The target was the Phage-Barnase-EndoU-ColicinE5/D-RelE like nuclease 2 domain-containing protein from Bacteroidota.

Target sequence, possibly a single domain: MNTTKSITGKTIRLTDERWLLMVEGHPEMAGHLHDVLLTVAAPDIVLQGSADELLAATYNRADKLLVVVYKETECDGFILTAYFTKRIDKILKRKIVWQK

Starting nanobody, numbered sequentially along the chain: QVQLVESGGGPVEAGGSLRLSCAASGRTSRIVDMAWFRQAPGKEREFLSVLYLDVDSASIADSVKGRFTMSRDPAKITVYLQMNGLKPEDTAVYYCAAATKPPGSFGDDDDEFDDWGQGTQVTVSS

Here is the predicted structure of the unmutated complex.
Amino acid sequence: MNTTKSITGKTIRLTDERWLLMVEGHPEMAGHLHDVLLTVAAPDIVLQGSADELLAATYNRADKLLVVVYKETECDGFILTAYFTKRIDKILKRKIVWQK
Amino acid sequence: QVQLVESGGGPVEAGGSLRLSCAASGRTSRIVDMAWFRQAPGKEREFLSVLYLDVDSASIADSVKGRFTMSRDPAKITVYLQMNGLKPEDTAVYYCAAATKPPGSFGDDDDEFDDWGQGTQVTVSS
């Protein structure tokens, strides 16, 4: 079990099971667990997902955006998935919830 | 391999309610998320809801929020879609889906579910 804090101060969980499955689906994520947790805690921008999930994003090296998809509940939250993308314009079309 | 079987569809009058069920069998231990979608004739498949099994939390699409709810049987891999206040525009084939890898944000091209049921028809008369 890994945890971080969101920009609203909620504890955000990442289960070991889900982290393993994230790396299976996005092999480029291997070795980036700390970057994922930090992106939730200190994003450059947070955007609205298609439902109640949020997208925390940071500009990372090589002109890519690290996107971490997470959901908040009343008291805590959890990370759903994460990936790198060069399609920054597609991500930025979403509604901005928070920006540094 | 996972097999998904939907049930509970059928005809219903506008304003009525239905409860859909989806039973998963086979290699269910690797399922991480389960979801409901629907597809009306001539339209694209529409996301309705997802249940994140490892954290036991559900998300509902804005288009049906307040009318549809998703839940699970805690003792087995069976999920439900409770549909209230049904309208003729809810007429569609409803599909259950399962993922063994966390999908991306729904509505993006990156979303993918590995296994799908055959669907159950819901027909809402006016």

All structures and binding outcomes below were predicted computationally, and none was measured.

## Trial 1: V32E

V32, in the binder's CDR1, rested against L21 on a target helix. Checked in silico, V32E looked like a large binder downgrade. The variant could not be placed on the target with confidence, so its contacts were unknown. A charged carboxylate was probably a poor partner for the nonpolar leucine. V32 stayed.

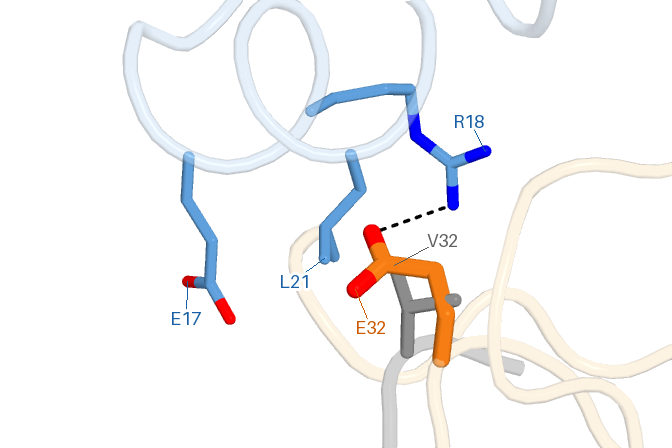
V32E beside target E17, R18 and L21, with the old side chain gray, the new one orange and target residues blue. These views use one predicted model apiece and draw its polar contacts as dashes; some don't hold up in repeat predictions, and the text doesn't count them.

## Trial 2: Y52L

Y52, in the binder's CDR2, lay against target strand residues F78 and L80. Engineered into the running best, Y52L was predicted to loosen binding. Leucine reached the same residues, while binder F106 gained contact with target L80 and binder D108 a hydrogen bond to target S50. The contacts did not explain the loss, though a broad aromatic ring may have filled this space better. Y52 stayed.

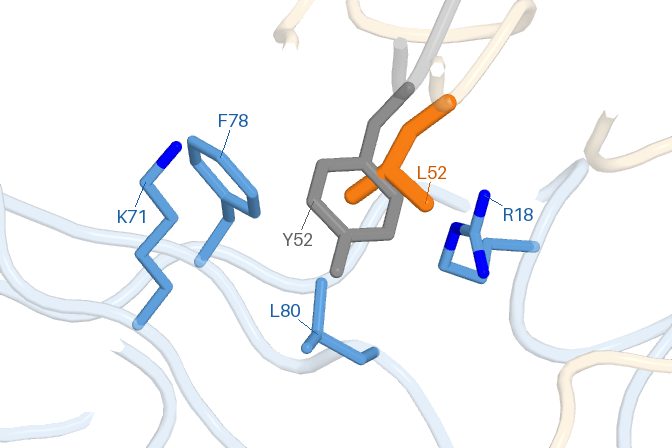
Y52L with target R18, K71, F78 and L80.

## Trial 3: V55I

V55, also in CDR2, touched target F78. According to the prediction, the V55I variant bound better than the running best. Isoleucine kept F78 and reached target R18, and the pose shifted. Binder Y52 and S57 lost contact with F78, while binder D54 lost its hydrogen bond to target T15 and came near the like-charged E17. The extra nonpolar bulk probably outweighed these costs. V55I was carried forward.

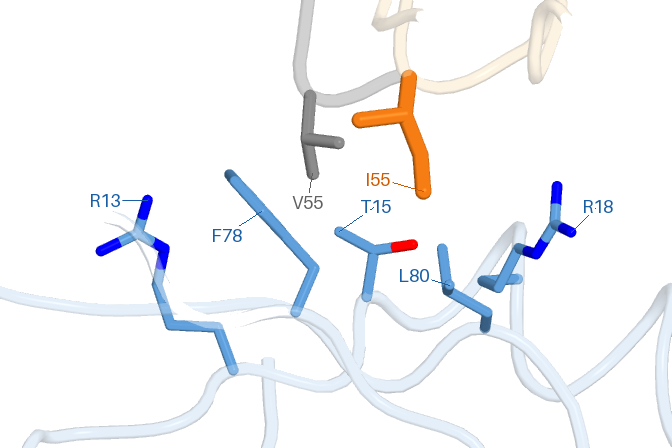
V55I with target R13, T15, R18, F78 and L80.

## Trial 4: P102L

P102, in CDR3, nestled against target R18, L21, M22 and T81, and its backbone hydrogen-bonded to T81. The modeled complex suggested that P102L loosened binding relative to the running best. Leucine touched the same residues, but its backbone bonded to target H26, and binder P103 took over the bond to T81. Binder F106 lost contact with target S50 and E53. Proline's rigid ring may have held the loop in a favorable shape, so it was kept.

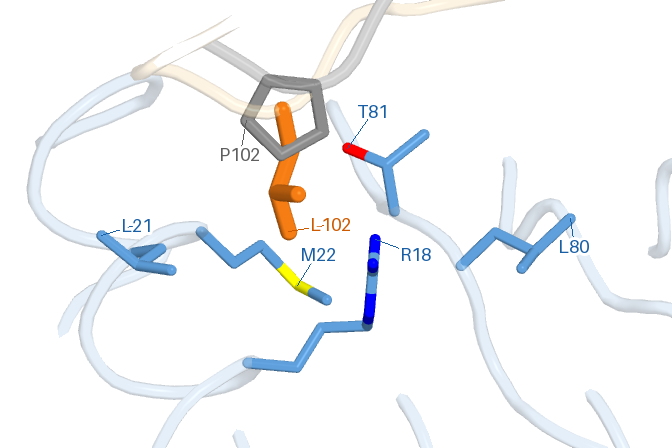
P102L with target R18, L21, M22, L80 and T81.

## Trial 5: D33S

D33, in CDR1, formed a salt bridge with target R18. Predicted affinity after D33S was reduced. Serine made no lasting contact with the target. Binder D54 no longer sat close to target E17, but that relief apparently did not make up for losing a charged partner for the arginine. D33 stayed.

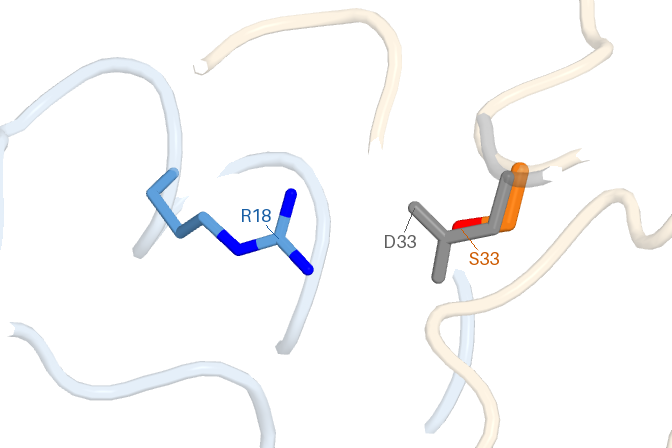
D33S with target R18.

## Trial 6: V32I+K101H

Binder V32 touched target L21, and K101 in CDR3 touched G25 on the same helical stretch. Checked in silico, V32I+K101H looked like a binder upgrade. I32 spread across target E17, R18 and L21, while H101 lay against L21, E24 and G25 and hydrogen-bonded to E24. Binder D54 regained its bond to target T15 and moved clear of E17. Binder S59 gained a bond to target K71, and F106 lost contact with target S50.

Fuller coverage of the helix was a plausible cause, but neither swap could be credited alone. Both were carried forward.

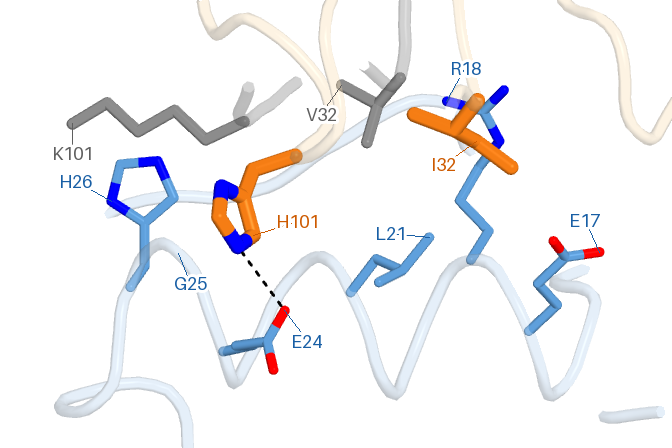
V32I+K101H with target E17, R18, L21, E24, G25 and H26.

## Trial 7: I32L+A99V

Binder I32 covered target E17, R18 and L21, whereas A99 in CDR3 had no persistent target contact. Engineered into the running best, I32L+A99V was predicted to loosen binding. L32 kept R18 and L21 but not E17, and V99 made no stable contact either. Binder H101 lost its hydrogen bond to target E24, and S105 gained one to target E53. Leucine's different branching may have fitted the helix less well, or valine may have disturbed the base of CDR3. The pair could not be separated, and both were dropped.

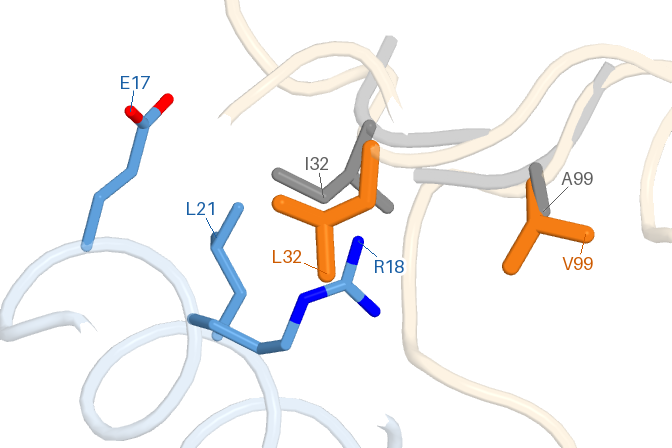
I32L+A99V with target E17, R18 and L21.

## Trial 8: P102L

P102L was tried again, now alongside binder I32 and H101. The proline still touched target R18, L21, M22 and T81, with a backbone bond to T81. According to the prediction, the variant bound far worse than the running best.

Leucine again kept those contacts and moved its backbone bond to target H26. This time binder H101 lost both E24 and G25 on the target. Binder D54 approached target E17, and F106 gained contact with target V69 and T81. Replacing the proline probably rearranged the loop at the neighboring histidine's expense. P102 stayed.

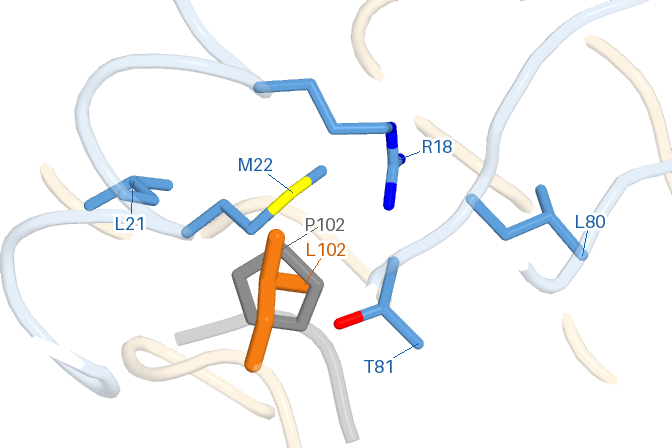
P102L with target R18, L21, M22, L80 and T81.

## Trial 9: I32N

Binder I32 lay across target E17, R18 and L21. The modeled complex suggested that I32N loosened binding relative to the running best. Asparagine touched only L21, and hydrogen bonds from binder D54 to target T15 and from binder H101 to target E24 disappeared. A polar amide probably covered this surface poorly, in keeping with the glutamate result. I32 stayed.

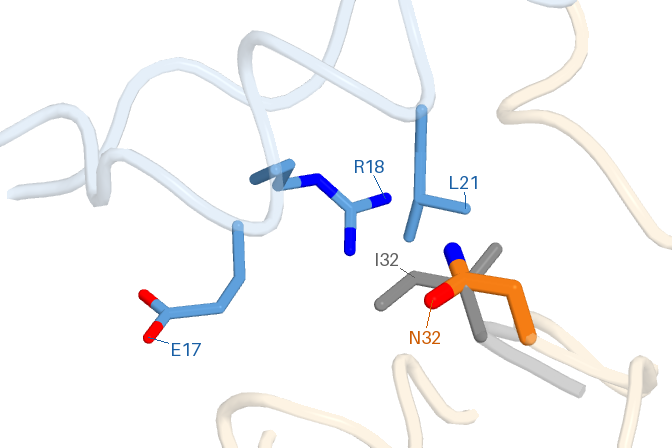
I32N with target E17, R18 and L21.

## Trial 10: P103L

P103, in CDR3, only grazed target T81. Predicted affinity after P103L was reduced. Leucine made equally marginal contact. Binder I55 picked up target R18, but H101 lost its hydrogen bond to target E24. With so little direct contact involved, an effect on loop shape seemed the likelier explanation. P103 stayed.

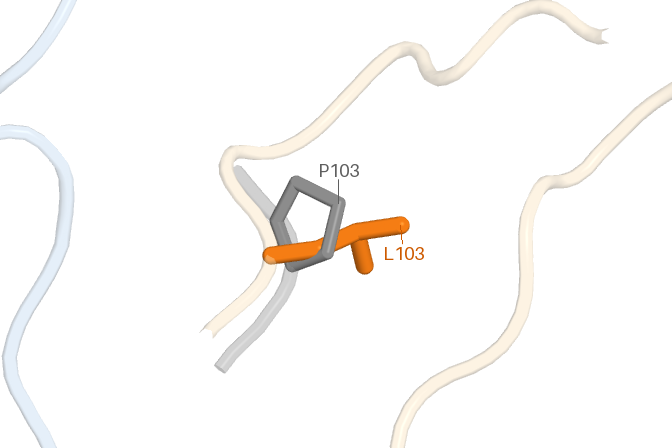
P103L, with no target residue close enough to be drawn.

## Trial 11: Y52I

In the running best, binder Y52 rested against target L80. Checked in silico, Y52I looked like a large binder downgrade. Isoleucine still touched L80, and binder F106 gained contact with it, as had happened with Y52L. The contacts again left the loss unexplained. Both aliphatic replacements had fared worse, suggesting that tyrosine's size or shape mattered, perhaps in supporting nearby loops. Y52 stayed.

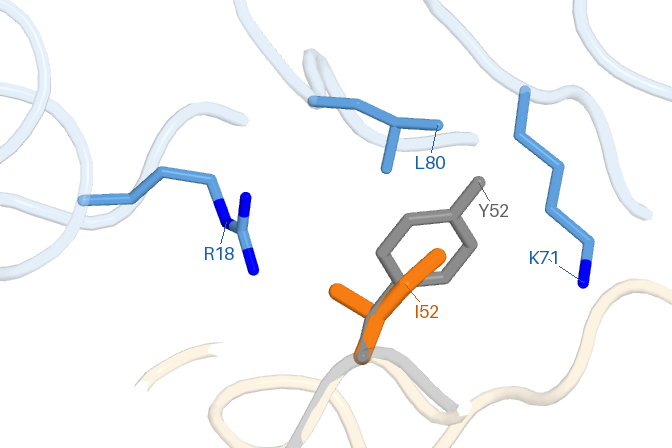
Y52I with target R18, K71 and L80.

## Trial 12: I32Y

Binder I32 remained in contact with target E17, R18 and L21. Engineered into the running best, I32Y was predicted to loosen binding greatly. Despite its size, tyrosine touched only L21, and binder D54 lost its hydrogen bond to target T15. The ring was probably too bulky to settle against the helix. Taken together, the variants here pointed to a compact, beta-branched nonpolar residue. I32 stayed.

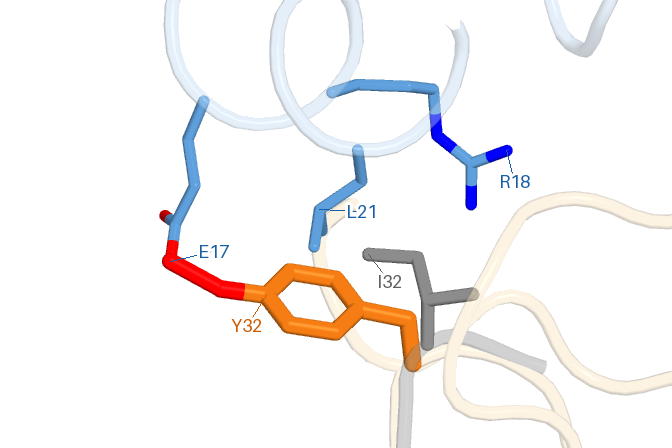
I32Y with target E17, R18 and L21.

## Trial 13: I55F

At this stage, binder I55 touched only F78 on the target. According to the prediction, the I55F variant bound better than the running best. Phenylalanine reached target R13, T15, R18, F78 and L80, although binder D54 again lost its bond to T15 and approached E17.

This site appeared to have room for more bulk, since each step from valine to isoleucine to phenylalanine had helped. A flat ring can lie against both hydrophobic residues and the long side chains of arginines. I55F was carried forward.

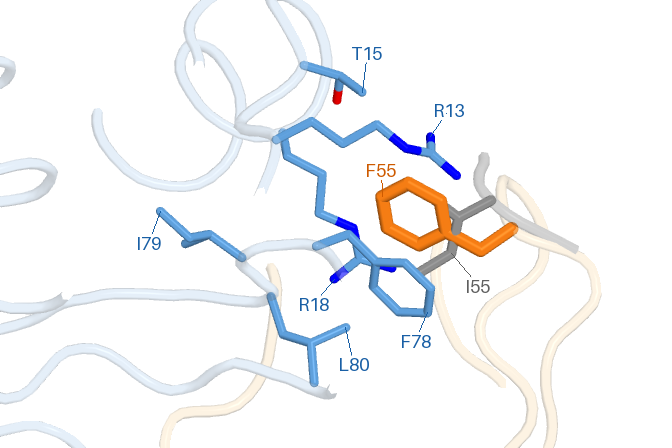
I55F with target R13, T15, R18, F78, I79 and L80.

## Trial 14: G107Y

G107, in CDR3, had no sustained contact with the target. The modeled complex suggested that G107Y tightened binding relative to the running best. Tyrosine lay against target V69 and L80, hydrogen-bonded to R18 and made a backbone bond to S50. It probably filled an unused space, with its ring covering nonpolar strand residues and its hydroxyl suited to the arginine.

Nearby, the backbone of binder P102 switched from target T81 to H26, and that of P103 bonded to T81. Binder S57 regained contact with target F78. Hydrogen bonds from binder S59 to target K71 and from binder H101 to target E24 were lost, so neither appeared essential. G107Y was carried forward.

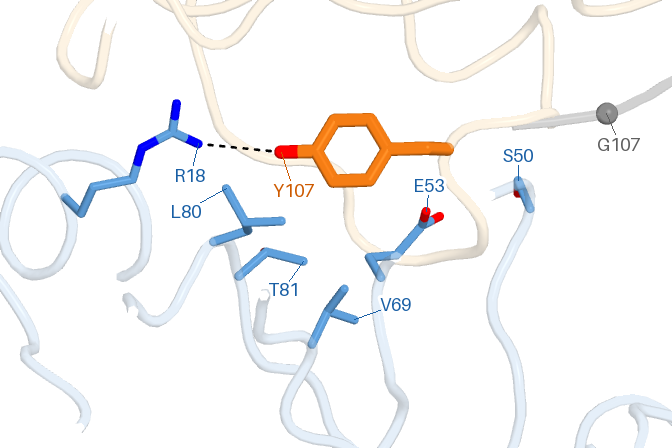
G107Y, with the old binder laid onto the new pose, beside target R18, S50, E53, V69, L80 and T81.

## Trial 15: R30K+F106Q

R30, in CDR1, formed a salt bridge with target E24, and F106 in CDR3 lay against target L55, K90, I91 and R94. Predicted affinity after R30K+F106Q was essentially unchanged. K30 held no steady contact, while Q106 kept I91 and hydrogen-bonded to R94. Binder D62 gained a backbone-to-backbone bond with target S50 as D108 lost its own backbone bond to that residue, and binder S57 lost target F78. The new polar contacts may have offset the losses, but the separate effects of the swaps were unknown. Neither was kept.

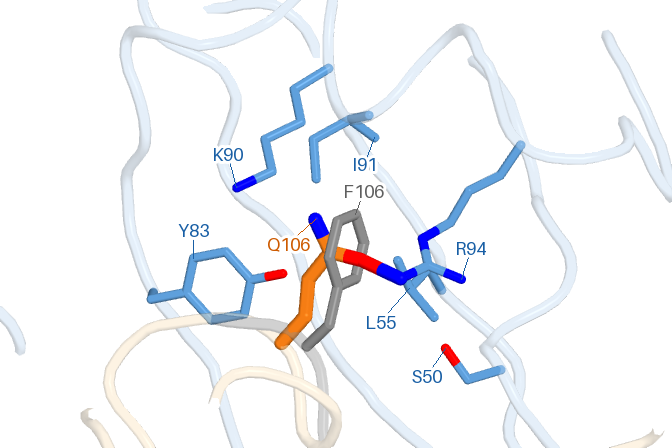
F106Q with target S50, L55, Y83, K90, I91 and R94.

## Trial 16: P102A+Y107F

Binder P102 touched target L21, M22 and T81, with a backbone bond to H26. Binder Y107 covered target V69 and L80 and bonded to R18 and S50. Checked in silico, P102A+Y107F looked like a binder downgrade.

A102 lost T81, while F107 gained it but lacked the hydrogen bond to R18. Binder H101 lost target E24 and G25, and D54 no longer lay against R18. New hydrogen bonds joined binder S59 to target K71 and the S105 backbone to target Y83. Removing the proline ring, the tyrosine hydroxyl or both could have explained the result. Both swaps were dropped.

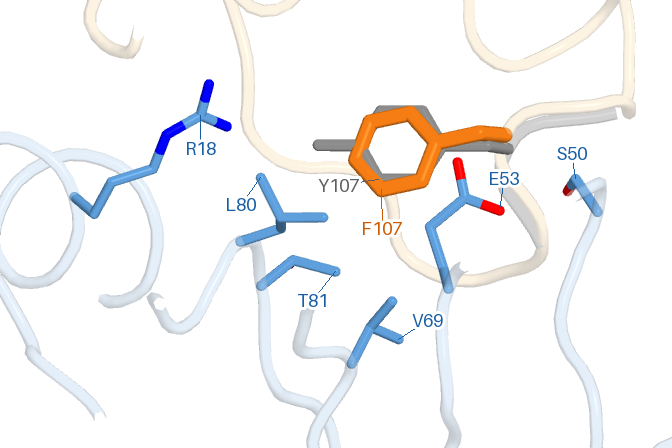
Y107F with target R18, S50, E53, V69, L80 and T81.

## Resulting design

The best design overall came from trial 14 and carried V32I+V55F+K101H+G107Y. It was predicted to bind far better than the starting nanobody, with a confidently modeled interface.

Final sequence: QVQLVESGGGPVEAGGSLRLSCAASGRTSRIIDMAWFRQAPGKEREFLSVLYLDFDSASIADSVKGRFTMSRDPAKITVYLQMNGLKPEDTAVYYCAAATHPPGSFYDDDDEFDDWGQGTQVTVSS

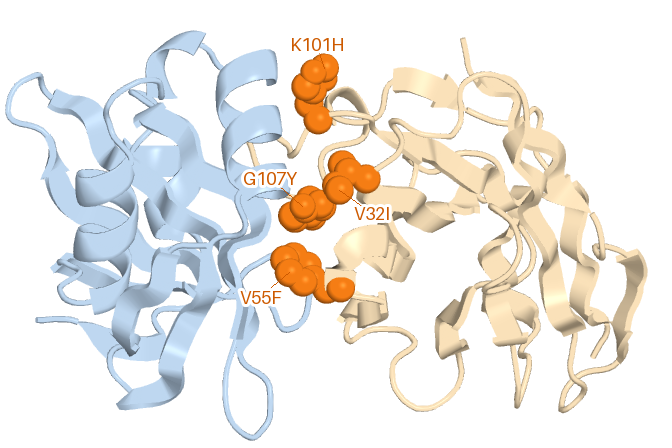
The whole final complex, with the target pale blue, the binder pale orange and side chains that differ from the start as orange spheres.

## What the predictions favored

The predictions favored a binder that covered both the target helix around R18 and L21 and the strand surface of V69, F78 and L80. Aromatic residues suited the strands: phenylalanine at binder position 55 and tyrosines at 52 and 107. The helix favored a compact, beta-branched residue at binder position 32, with isoleucine and H101 helping as a pair. Target R18 was a hub, forming salt bridges with binder D33 and D54 and a hydrogen bond with Y107. Prolines were favored at binder positions 102 and 103, probably for loop shape.

Toward the edges, binder R30 and D108 paired with target E24 and R94, and binder residues 57 to 59 hydrogen-bonded to target K71 and D52. Most of these were untested, and R30 and F106 could be swapped together with little predicted change.

The predictions argued against charged, polar or bulky residues at binder position 32, aliphatic replacements for Y52, removing the charge of D33, and leucine in place of either proline.